Biochemist: The target is a bacterial 4a-hydroxytetrahydrobiopterin dehydratase: MSKTIHCVGCEGGIEALPESEIQARIAQYPDWRYDAGKRRLTKTIEFKGFLKTMSFVNAVAWMANREMHHPDLEVSFNRCIVHFQTHAVDGVTENDFICVEKVEALLD

The starting binder is a nanobody: EVQLVESGGGQVETGGSLRLSCQASGSTSSISQMAWFRQRPGKEREFVATILTSNGRTTYGSSVKGRFTISRDNAKSTVYLQMNSLKPEDTAVYYCYALKGLKGSWGQGTQVTVSS

The predicted pose of the binder on its target:
Amino acid sequence: MSKTIHCVGCEGGIEALPESEIQARIAQYPDWRYDAGKRRLTKTIEFKGFLKTMSFVNAVAWMANREMHHPDLEVSFNRCIVHFQTHAVDGVTENDFICVEKVEALLD
Amino acid sequence: EVQLVESGGGQVETGGSLRLSCQASGSTSSISQMAWFRQRPGKEREFVATILTSNGRTTYGSSVKGRFTISRDNAKSTVYLQMNSLKPEDTAVYYCYALKGLKGSWGQGTQVTVSS
Repeated sequence: MSKTIHCVGCEGGIEALPESEIQARIAQYPDWRYDAGKRRLTKTIEFKGFLKTMSFVNAVAWMANREMHHPDLEVSFNRCIVHFQTHAVDGVTENDFICVEKVEALLD
Repeated sequence: EVQLVESGGGQVETGGSLRLSCQASGSTSSISQMAWFRQRPGKEREFVATILTSNGRTTYGSSVKGRFTISRDNAKSTVYLQMNSLKPEDTAVYYCYALKGLKGSWGQGTQVTVSS
């Protein structure tokens, strides 16, 4: 997990990224997609069984709590769908990409 | 800090080809991604193509896929956009973009005009 880059609060003037810049930046994360309708970044991850799925979910919870920036999660026996967006600005911000990077670090 | 200088813009007839170049200078060693955007008259800036510096993987906007090719010369910190089968709709100012950490840097742009 990267310890040098952290999410910042939205009261500091953080703004939604233009869709064109989201489209460019998402290329760094091939298994993530931008859902323009819901204005969020999404990844579906599959695991071998519930224990591994919940281990990942707890790791994400730990990371999100440290960043003060939380995903929406859809969890089943062997699958977790992770969604990041910044509700305060109704869109995707740099905080969402920071958290995407940290989730990727959990999976490597 | 990264400075980006585009070149290769100009006027070309429909169906023609043009190659844009973008030279990056300054602190270029940590650039993770380079890209081309464009702004057509009266429209918002839109994504055209990107290339990752780590593995060379490329991604294209739907309106240019199959006609445009992005490439990079690692030794010269230069990114190129080969534009084939040009259409009047491709008329725009084309901007080079480099992502370093979480900060994007932009060139000043180069004009491409496709005449019918």

Where do they meet?

Structural biologist: Mainly along the target's helix from Ser20 to Gln28, with further contacts at Pro30 and Ile98. The binder uses all three CDR loops and framework residues including Phe37 and Phe47, numbered sequentially rather than by an antibody scheme. All structures and binding effects here are computed estimates, untested by experiment. Each trial mutates the parent, the best design so far.

Biochemist: The first trial changes threonine 50 to isoleucine and arginine 57 to tyrosine, in CDR2. Which way does binding move?

Structural biologist: Sharply downward, by prediction, with no reliable pose. In the parent, Thr50 grazes target Ala24 and Ala27, while Arg57 hydrogen-bonds to the Ala27 backbone and rests against Pro30. Tyrosine may not reproduce that bond, but either mutation could be responsible.

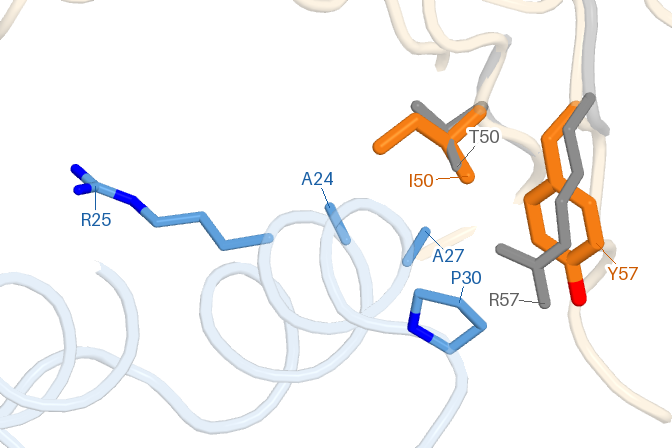
Threonine 50 to isoleucine and arginine 57 to tyrosine on the parent's pose near target Ala24, Ala27 and Pro30, with old side chains gray, new ones orange and target residues blue. Throughout, dashed lines are the polar contacts of just the one model drawn; the text follows the consensus of the predictions, so the two can differ.

Biochemist: Would leucine 102 to asparagine, in CDR3, compromise the hold?

Structural biologist: Very likely, and severely: no dependable complex is predicted. Leu102 lies against target Ile98, and its backbone hydrogen-bonds to Arg25. Asparagine keeps that backbone, so the probable cost is putting a polar amide against a hydrophobic surface.

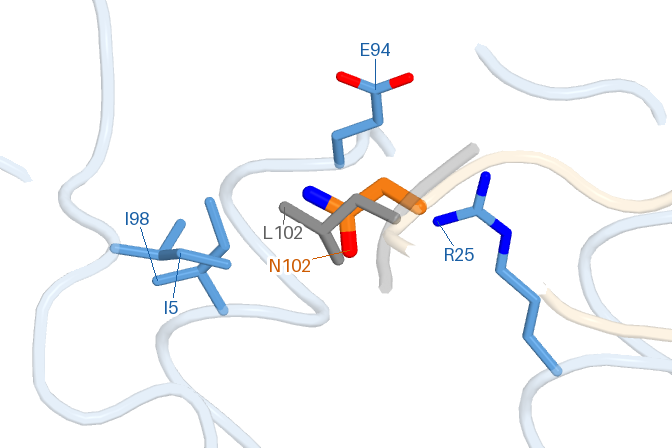
Leucine 102 to asparagine near target Arg25 and Ile98.

Biochemist: Do threonine 50 to lysine, leucine 52 to isoleucine and arginine 57 to asparagine together at least match the parent?

Structural biologist: No, they are predicted to fall far short, without a settled pose. Lysine may crowd the target's alanines, isoleucine reshapes the contact with Ala27 and Gln28, and asparagine lacks arginine's reach. Their effects can't be separated.

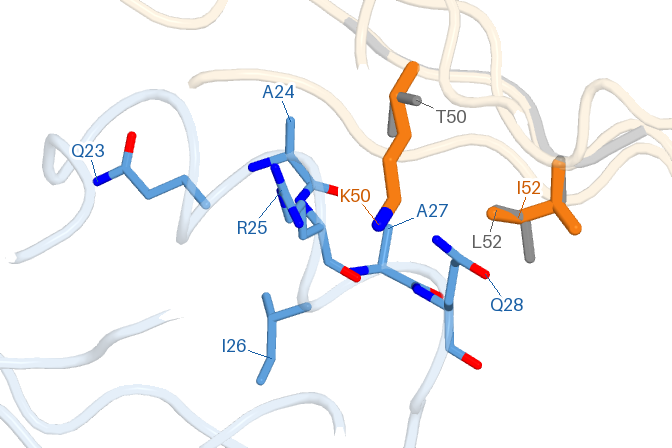
Threonine 50 to lysine and leucine 52 to isoleucine on the parent's pose, near target Ala24, Ala27 and Gln28.

Biochemist: In CDR1, are serine 32 to tyrosine and glutamine 33 to valine favourable or unfavourable?

Structural biologist: Strongly unfavourable in the model, which can't place the binder reliably. Ser32 only brushes target Gln28, while Gln33 hydrogen-bonds to it and to the Ala24 backbone. Tyrosine's bulk or valine's short, branched shape might fit poorly here.

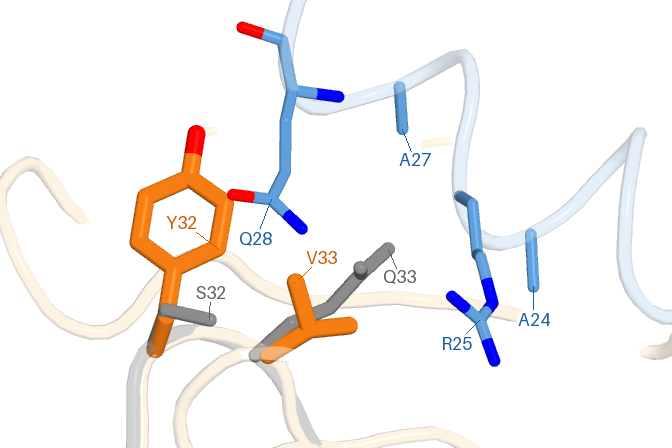
Serine 32 to tyrosine and glutamine 33 to valine on the parent's pose, near target Ala24 and Gln28.

Biochemist: What does serine 32 to asparagine do to binding?

Structural biologist: Predicted binding hardly moves, so the parent stays. Both small polar residues just skim target Gln28.

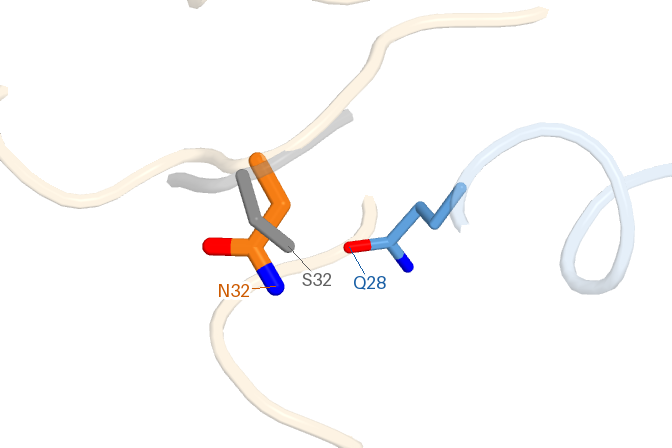
Serine 32 to asparagine beside target Gln28.

Biochemist: Would glutamine 33 to leucine loosen the hold?

Structural biologist: Unlikely; the hold is predicted to tighten, and this becomes the parent. Leucine gives up both hydrogen bonds and only lightly touches target Ala24, Ala27 and Gln28. However, binder Ser32 now hydrogen-bonds to Gln28, and Thr50 settles against both alanines. The gain seems to come from letting the neighbours fit better.

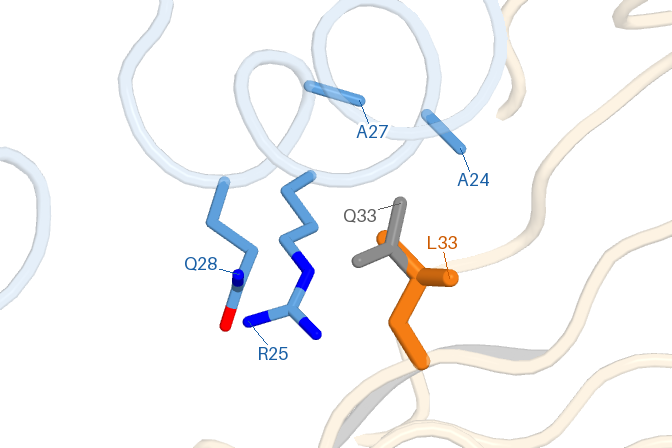
Glutamine 33 to leucine near target Ala24, Ala27 and Gln28.

Biochemist: Does a variant with threonine 28 to isoleucine, in CDR1, and leucine 102 to phenylalanine hold up against that parent?

Structural biologist: Yes, it is predicted to surpass it, and both mutations carry forward. Binder position 28 makes no lasting contact either way. Leu102 lies against target Glu94 and Ile98; Phe102 spans Ile5, Phe97, Ile98 and Glu101, keeping the backbone bond to Arg25. A broad ring on this largely hydrophobic patch is the likelier explanation, though it isn't tested alone.

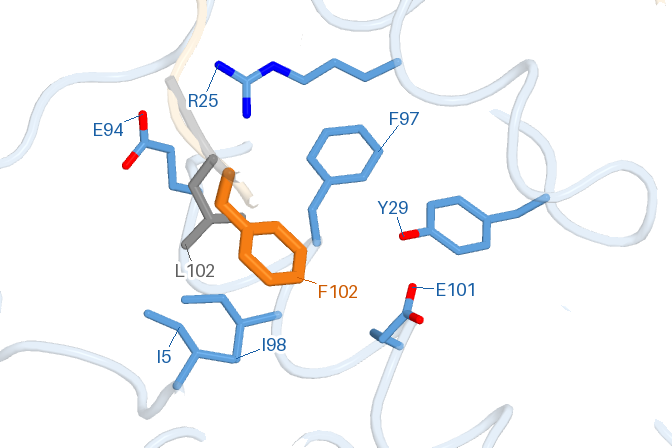
Leucine 102 to phenylalanine among target Ile5, Phe97, Ile98 and Glu101.

Biochemist: How do you rate threonine 59 to isoleucine, in CDR2, with phenylalanine 102 to serine?

Structural biologist: Unfavourable, by prediction. Ile59 firms up a faint contact with target Ala27, and binder Arg57 regains its bond to that residue's backbone. But Ser102 keeps only Ile98 and the Arg25 bond, Thr50 leaves the alanines, and binder Lys103 loses its salt bridge to target Glu94. Losing the ring plausibly outweighs the gains.

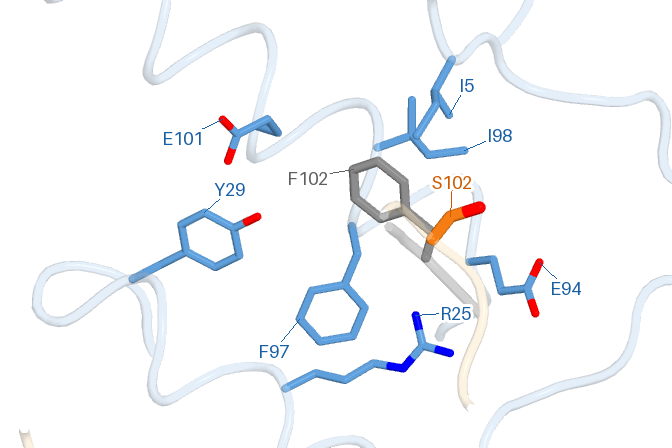
Phenylalanine 102 to serine near target Ile5, Arg25, Phe97 and Ile98.

Biochemist: Where does binding go with leucine 52 to valine, glycine 101 to asparagine and lysine 103 to arginine?

Structural biologist: Upward, in the prediction, and all three enter the parent. Val52 retains the contacts with target Ala27 and Gln28, Asn101 reaches Ile5 where glycine had no stable contact, and Arg103 preserves the Glu94 salt bridge. Binder Leu33 also gains target Arg25, while Thr50 and Arg57 hydrogen-bond to the backbones of Ala24 and Ala27, respectively. The helix may sit more snugly, but no single mutation can be credited.

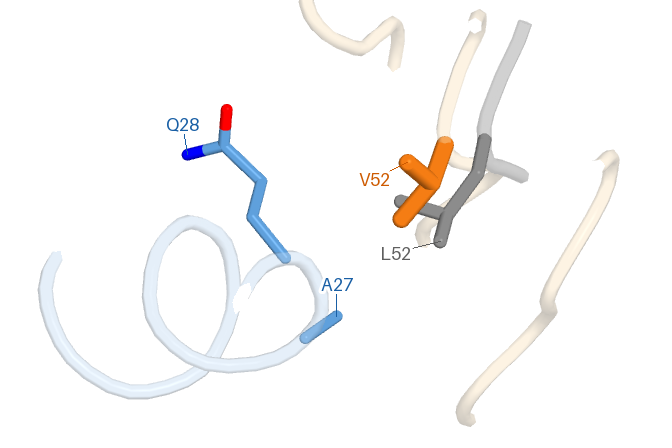
Leucine 52 to valine beside target Ala27 and Gln28.

Biochemist: Would threonine 50 to asparagine with phenylalanine 102 to tyrosine weaken the grip?

Structural biologist: Yes, a weaker grip is predicted. Asn50 keeps the bond to target Ala24 but loses Ala27, and Tyr102 trades Glu101 for Glu94. Binder Leu33, Phe47 and Thr59 each lose a helix contact too. Both replacements are more polar, which may suit these nonpolar spots less well.

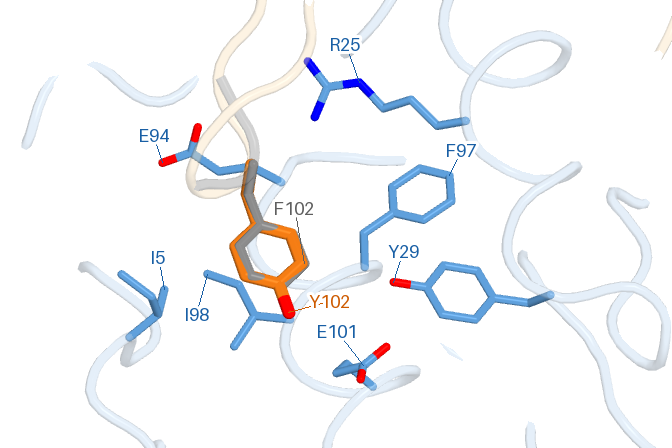
Phenylalanine 102 to tyrosine near target Glu94, Phe97, Ile98 and Glu101.

Biochemist: Is serine 30 to glycine with glycine 104 to alanine at least as good as the parent?

Structural biologist: It is predicted to be about equal, and isn't adopted. Binder position 30, in CDR1, has no persistent contact. In CDR3, Gly104 grazes target Arg25, and alanine adds only a faint touch on Glu21.

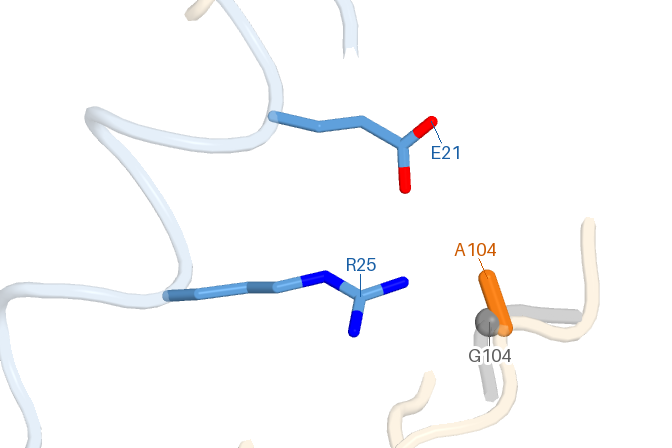
Glycine 104 to alanine near target Glu21 and Arg25.

Biochemist: And threonine 53 to proline, in CDR2, with glycine 104 to alanine: favourable or unfavourable?

Structural biologist: Neither; the pair looks neutral in the model. Binder position 53 stays off the interface, and Ala104 makes the same light contacts. Leu33 shifts from target Arg25 to Ala24, Thr50 loses its hydrogen bond and Val52 loses Ala27. The contacts don't explain why this costs so little.

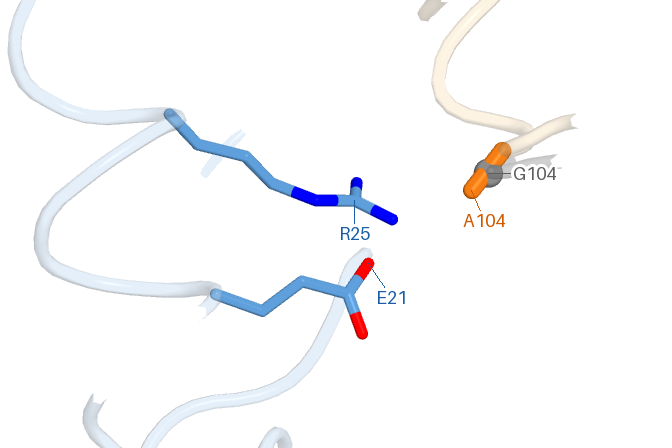
Glycine 104 to alanine in this variant, beside target Glu21 and Arg25.

Biochemist: What is the effect of threonine 50 to valine, valine 52 to tyrosine and leucine 99 to tyrosine?

Structural biologist: Predicted binding deteriorates greatly, leaving no trustworthy pose. Valine lacks the hydroxyl Thr50 can offer the target's Ala24 backbone. The tyrosines may also crowd the helix, where Val52 meets Ala27 and Gln28 and CDR3's Leu99 meets Arg25.

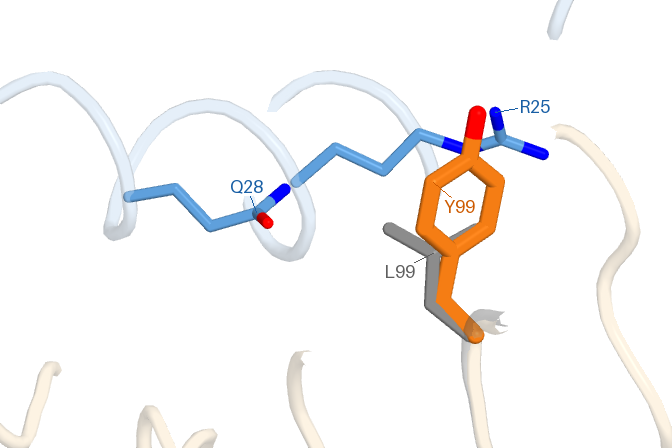
Leucine 99 to tyrosine on the parent's pose, near target Arg25 and Gln28.

Biochemist: Would leucine 99 to proline alone compromise the hold?

Structural biologist: Yes, severely, by prediction; no convincing complex emerges. Proline removes the side chain lying along target Arg25 and restricts the backbone, which could distort CDR3.

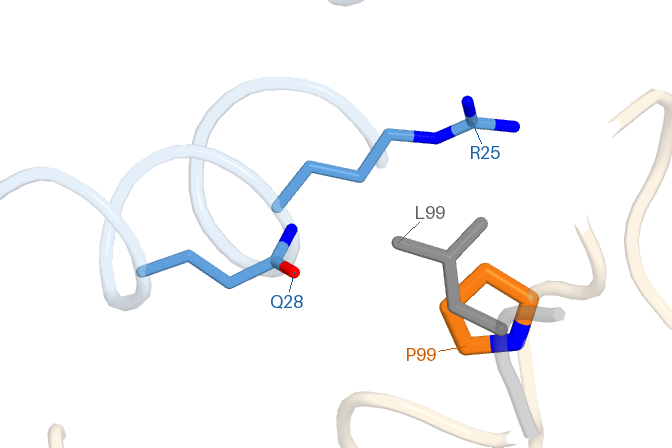
Leucine 99 to proline on the parent's pose, near target Arg25 and Gln28.

Biochemist: Can tyrosine 97 to glycine, leucine 99 to phenylalanine and asparagine 101 to serine match the parent?

Structural biologist: No, the prediction is far poorer and the pose uncertain. Binder Tyr97 rests on target Glu21 and hydrogen-bonds to it and Arg25, which a glycine has no side chain to do. The other mutations alter contacts with Arg25 and Ile5, so the cause may be shared.

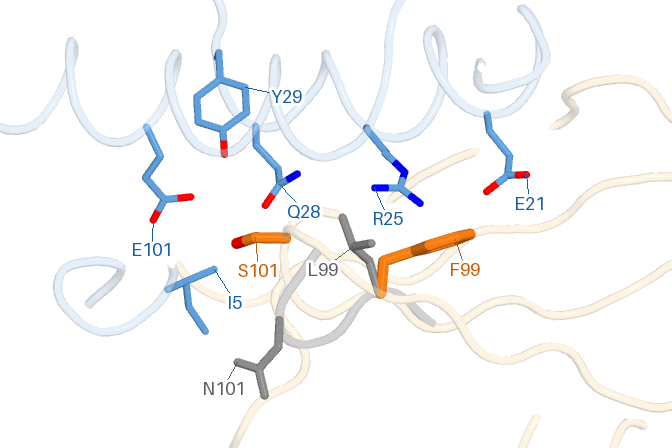
Leucine 99 to phenylalanine and asparagine 101 to serine on the parent's pose, near target Ile5 and Arg25.

Biochemist: Is glycine 104 to alanine favourable by itself?

Structural biologist: It is predicted to be neutral. The methyl group seems tolerated, but contact with target Glu21 and Arg25 is marginal, so the parent keeps glycine.

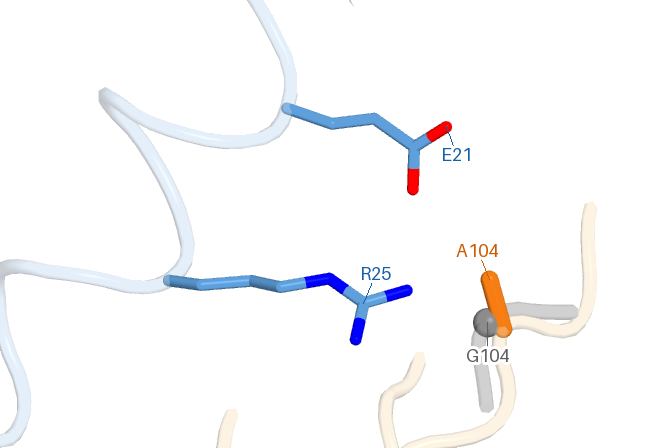
Glycine 104 to alanine alone, near target Glu21 and Arg25.

Biochemist: Which way does binding shift with threonine 50 to methionine, phenylalanine 102 to glycine and glycine 104 to glutamate?

Structural biologist: Far downward in the model, with no credible pose. Methionine can't supply threonine's side-chain hydrogen bond, glycine vacates the hydrophobic patch around target Ile98, and glutamate brings negative charge near Glu21. Any of these could contribute.

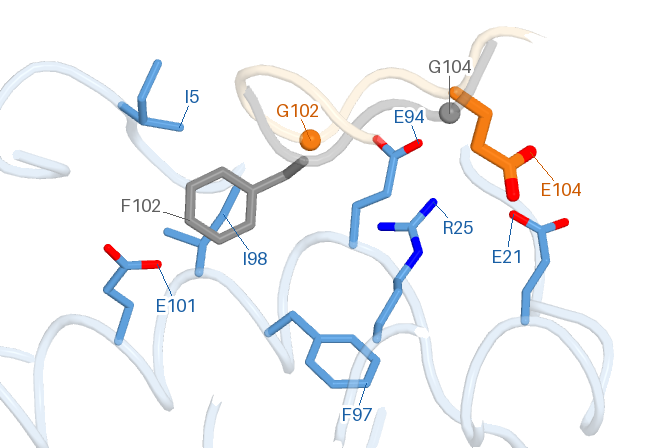
Phenylalanine 102 to glycine and glycine 104 to glutamate on the parent's pose, near target Glu21, Phe97 and Ile98.

Biochemist: Would methionine 34 to tyrosine, in CDR1, harm the hold?

Structural biologist: Unlikely; the predicted hold stays about the same, and the parent stands. Neither residue engages the target consistently.

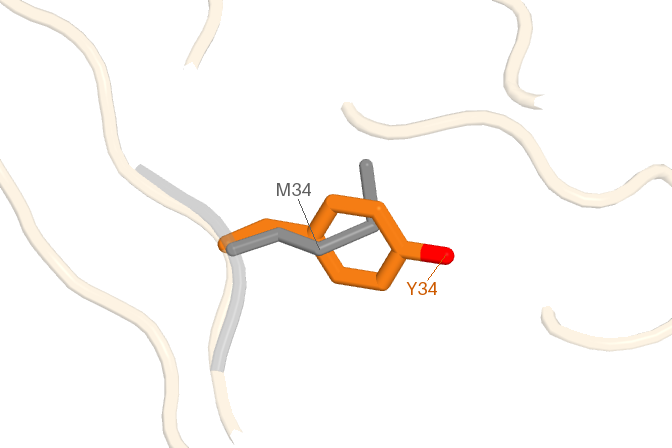
Methionine 34 to tyrosine, with no target residue close enough to draw.

Biochemist: Do leucine 33 to glutamate, tyrosine 97 to threonine and phenylalanine 102 to aspartate together equal the parent?

Structural biologist: No, they are predicted to fall far below it, with no reliable placement. Glutamate replaces a nonpolar contact with target Arg25 and Gln28, and threonine is probably too short for the bonds to Glu21 and Arg25. Aspartate puts charge on a hydrophobic patch flanked by target Glu94 and Glu101, which may repel it.

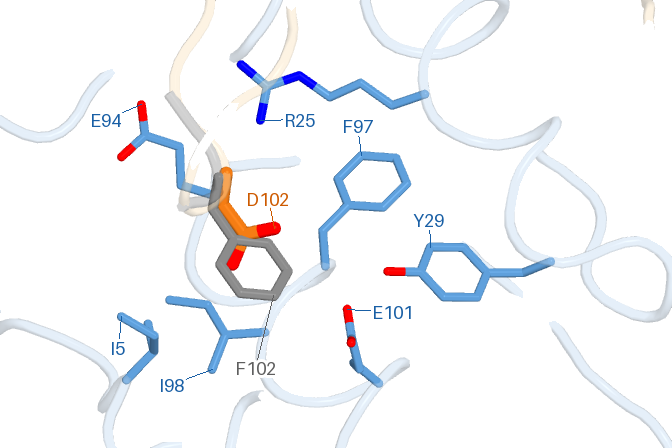
Phenylalanine 102 to aspartate on the parent's pose, near target Glu94, Phe97, Ile98 and Glu101.

Biochemist: Which design comes out best overall?

Structural biologist: The one carrying Ile28, Leu33, Val52, Asn101, Phe102 and Arg103, predicted to bind far better than the start, with a confidently modelled interface: EVQLVESGGGQVETGGSLRLSCQASGSISSISLMAWFRQRPGKEREFVATIVTSNGRTTYGSSVKGRFTISRDNAKSTVYLQMNSLKPEDTAVYYCYALKNFRGSWGQGTQVTVSS

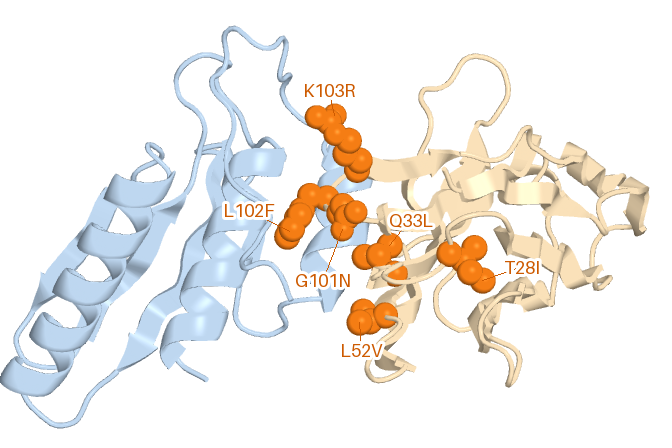
The final complex, with the target pale blue, the binder pale orange and side chains that differ from the start as orange spheres.

Biochemist: So what does this target want from a binder?

Structural biologist: The predictions favour a close, mostly nonpolar fit along its helix, from binder Phe37, Phe47, Leu33, Val52 and Leu99. Polar groups secure that fit: Ser32 to target Gln28, Thr50 and Arg57 to the helix backbone, and Tyr97 to Glu21 and Arg25. Beside the helix, they favour phenylalanine at binder position 102 over target Ile5, Phe97 and Ile98, with Asn101 alongside and a positive residue at 103 facing Glu94.

They argue against small or polar residues at binder position 102 and proline at 99. Replacing Thr50, Arg57 or Tyr97 also looks risky, though those mutations only appear in combinations. The changes tried at binder positions 30, 34 and 53, and alanine at 104, offer no predicted gain.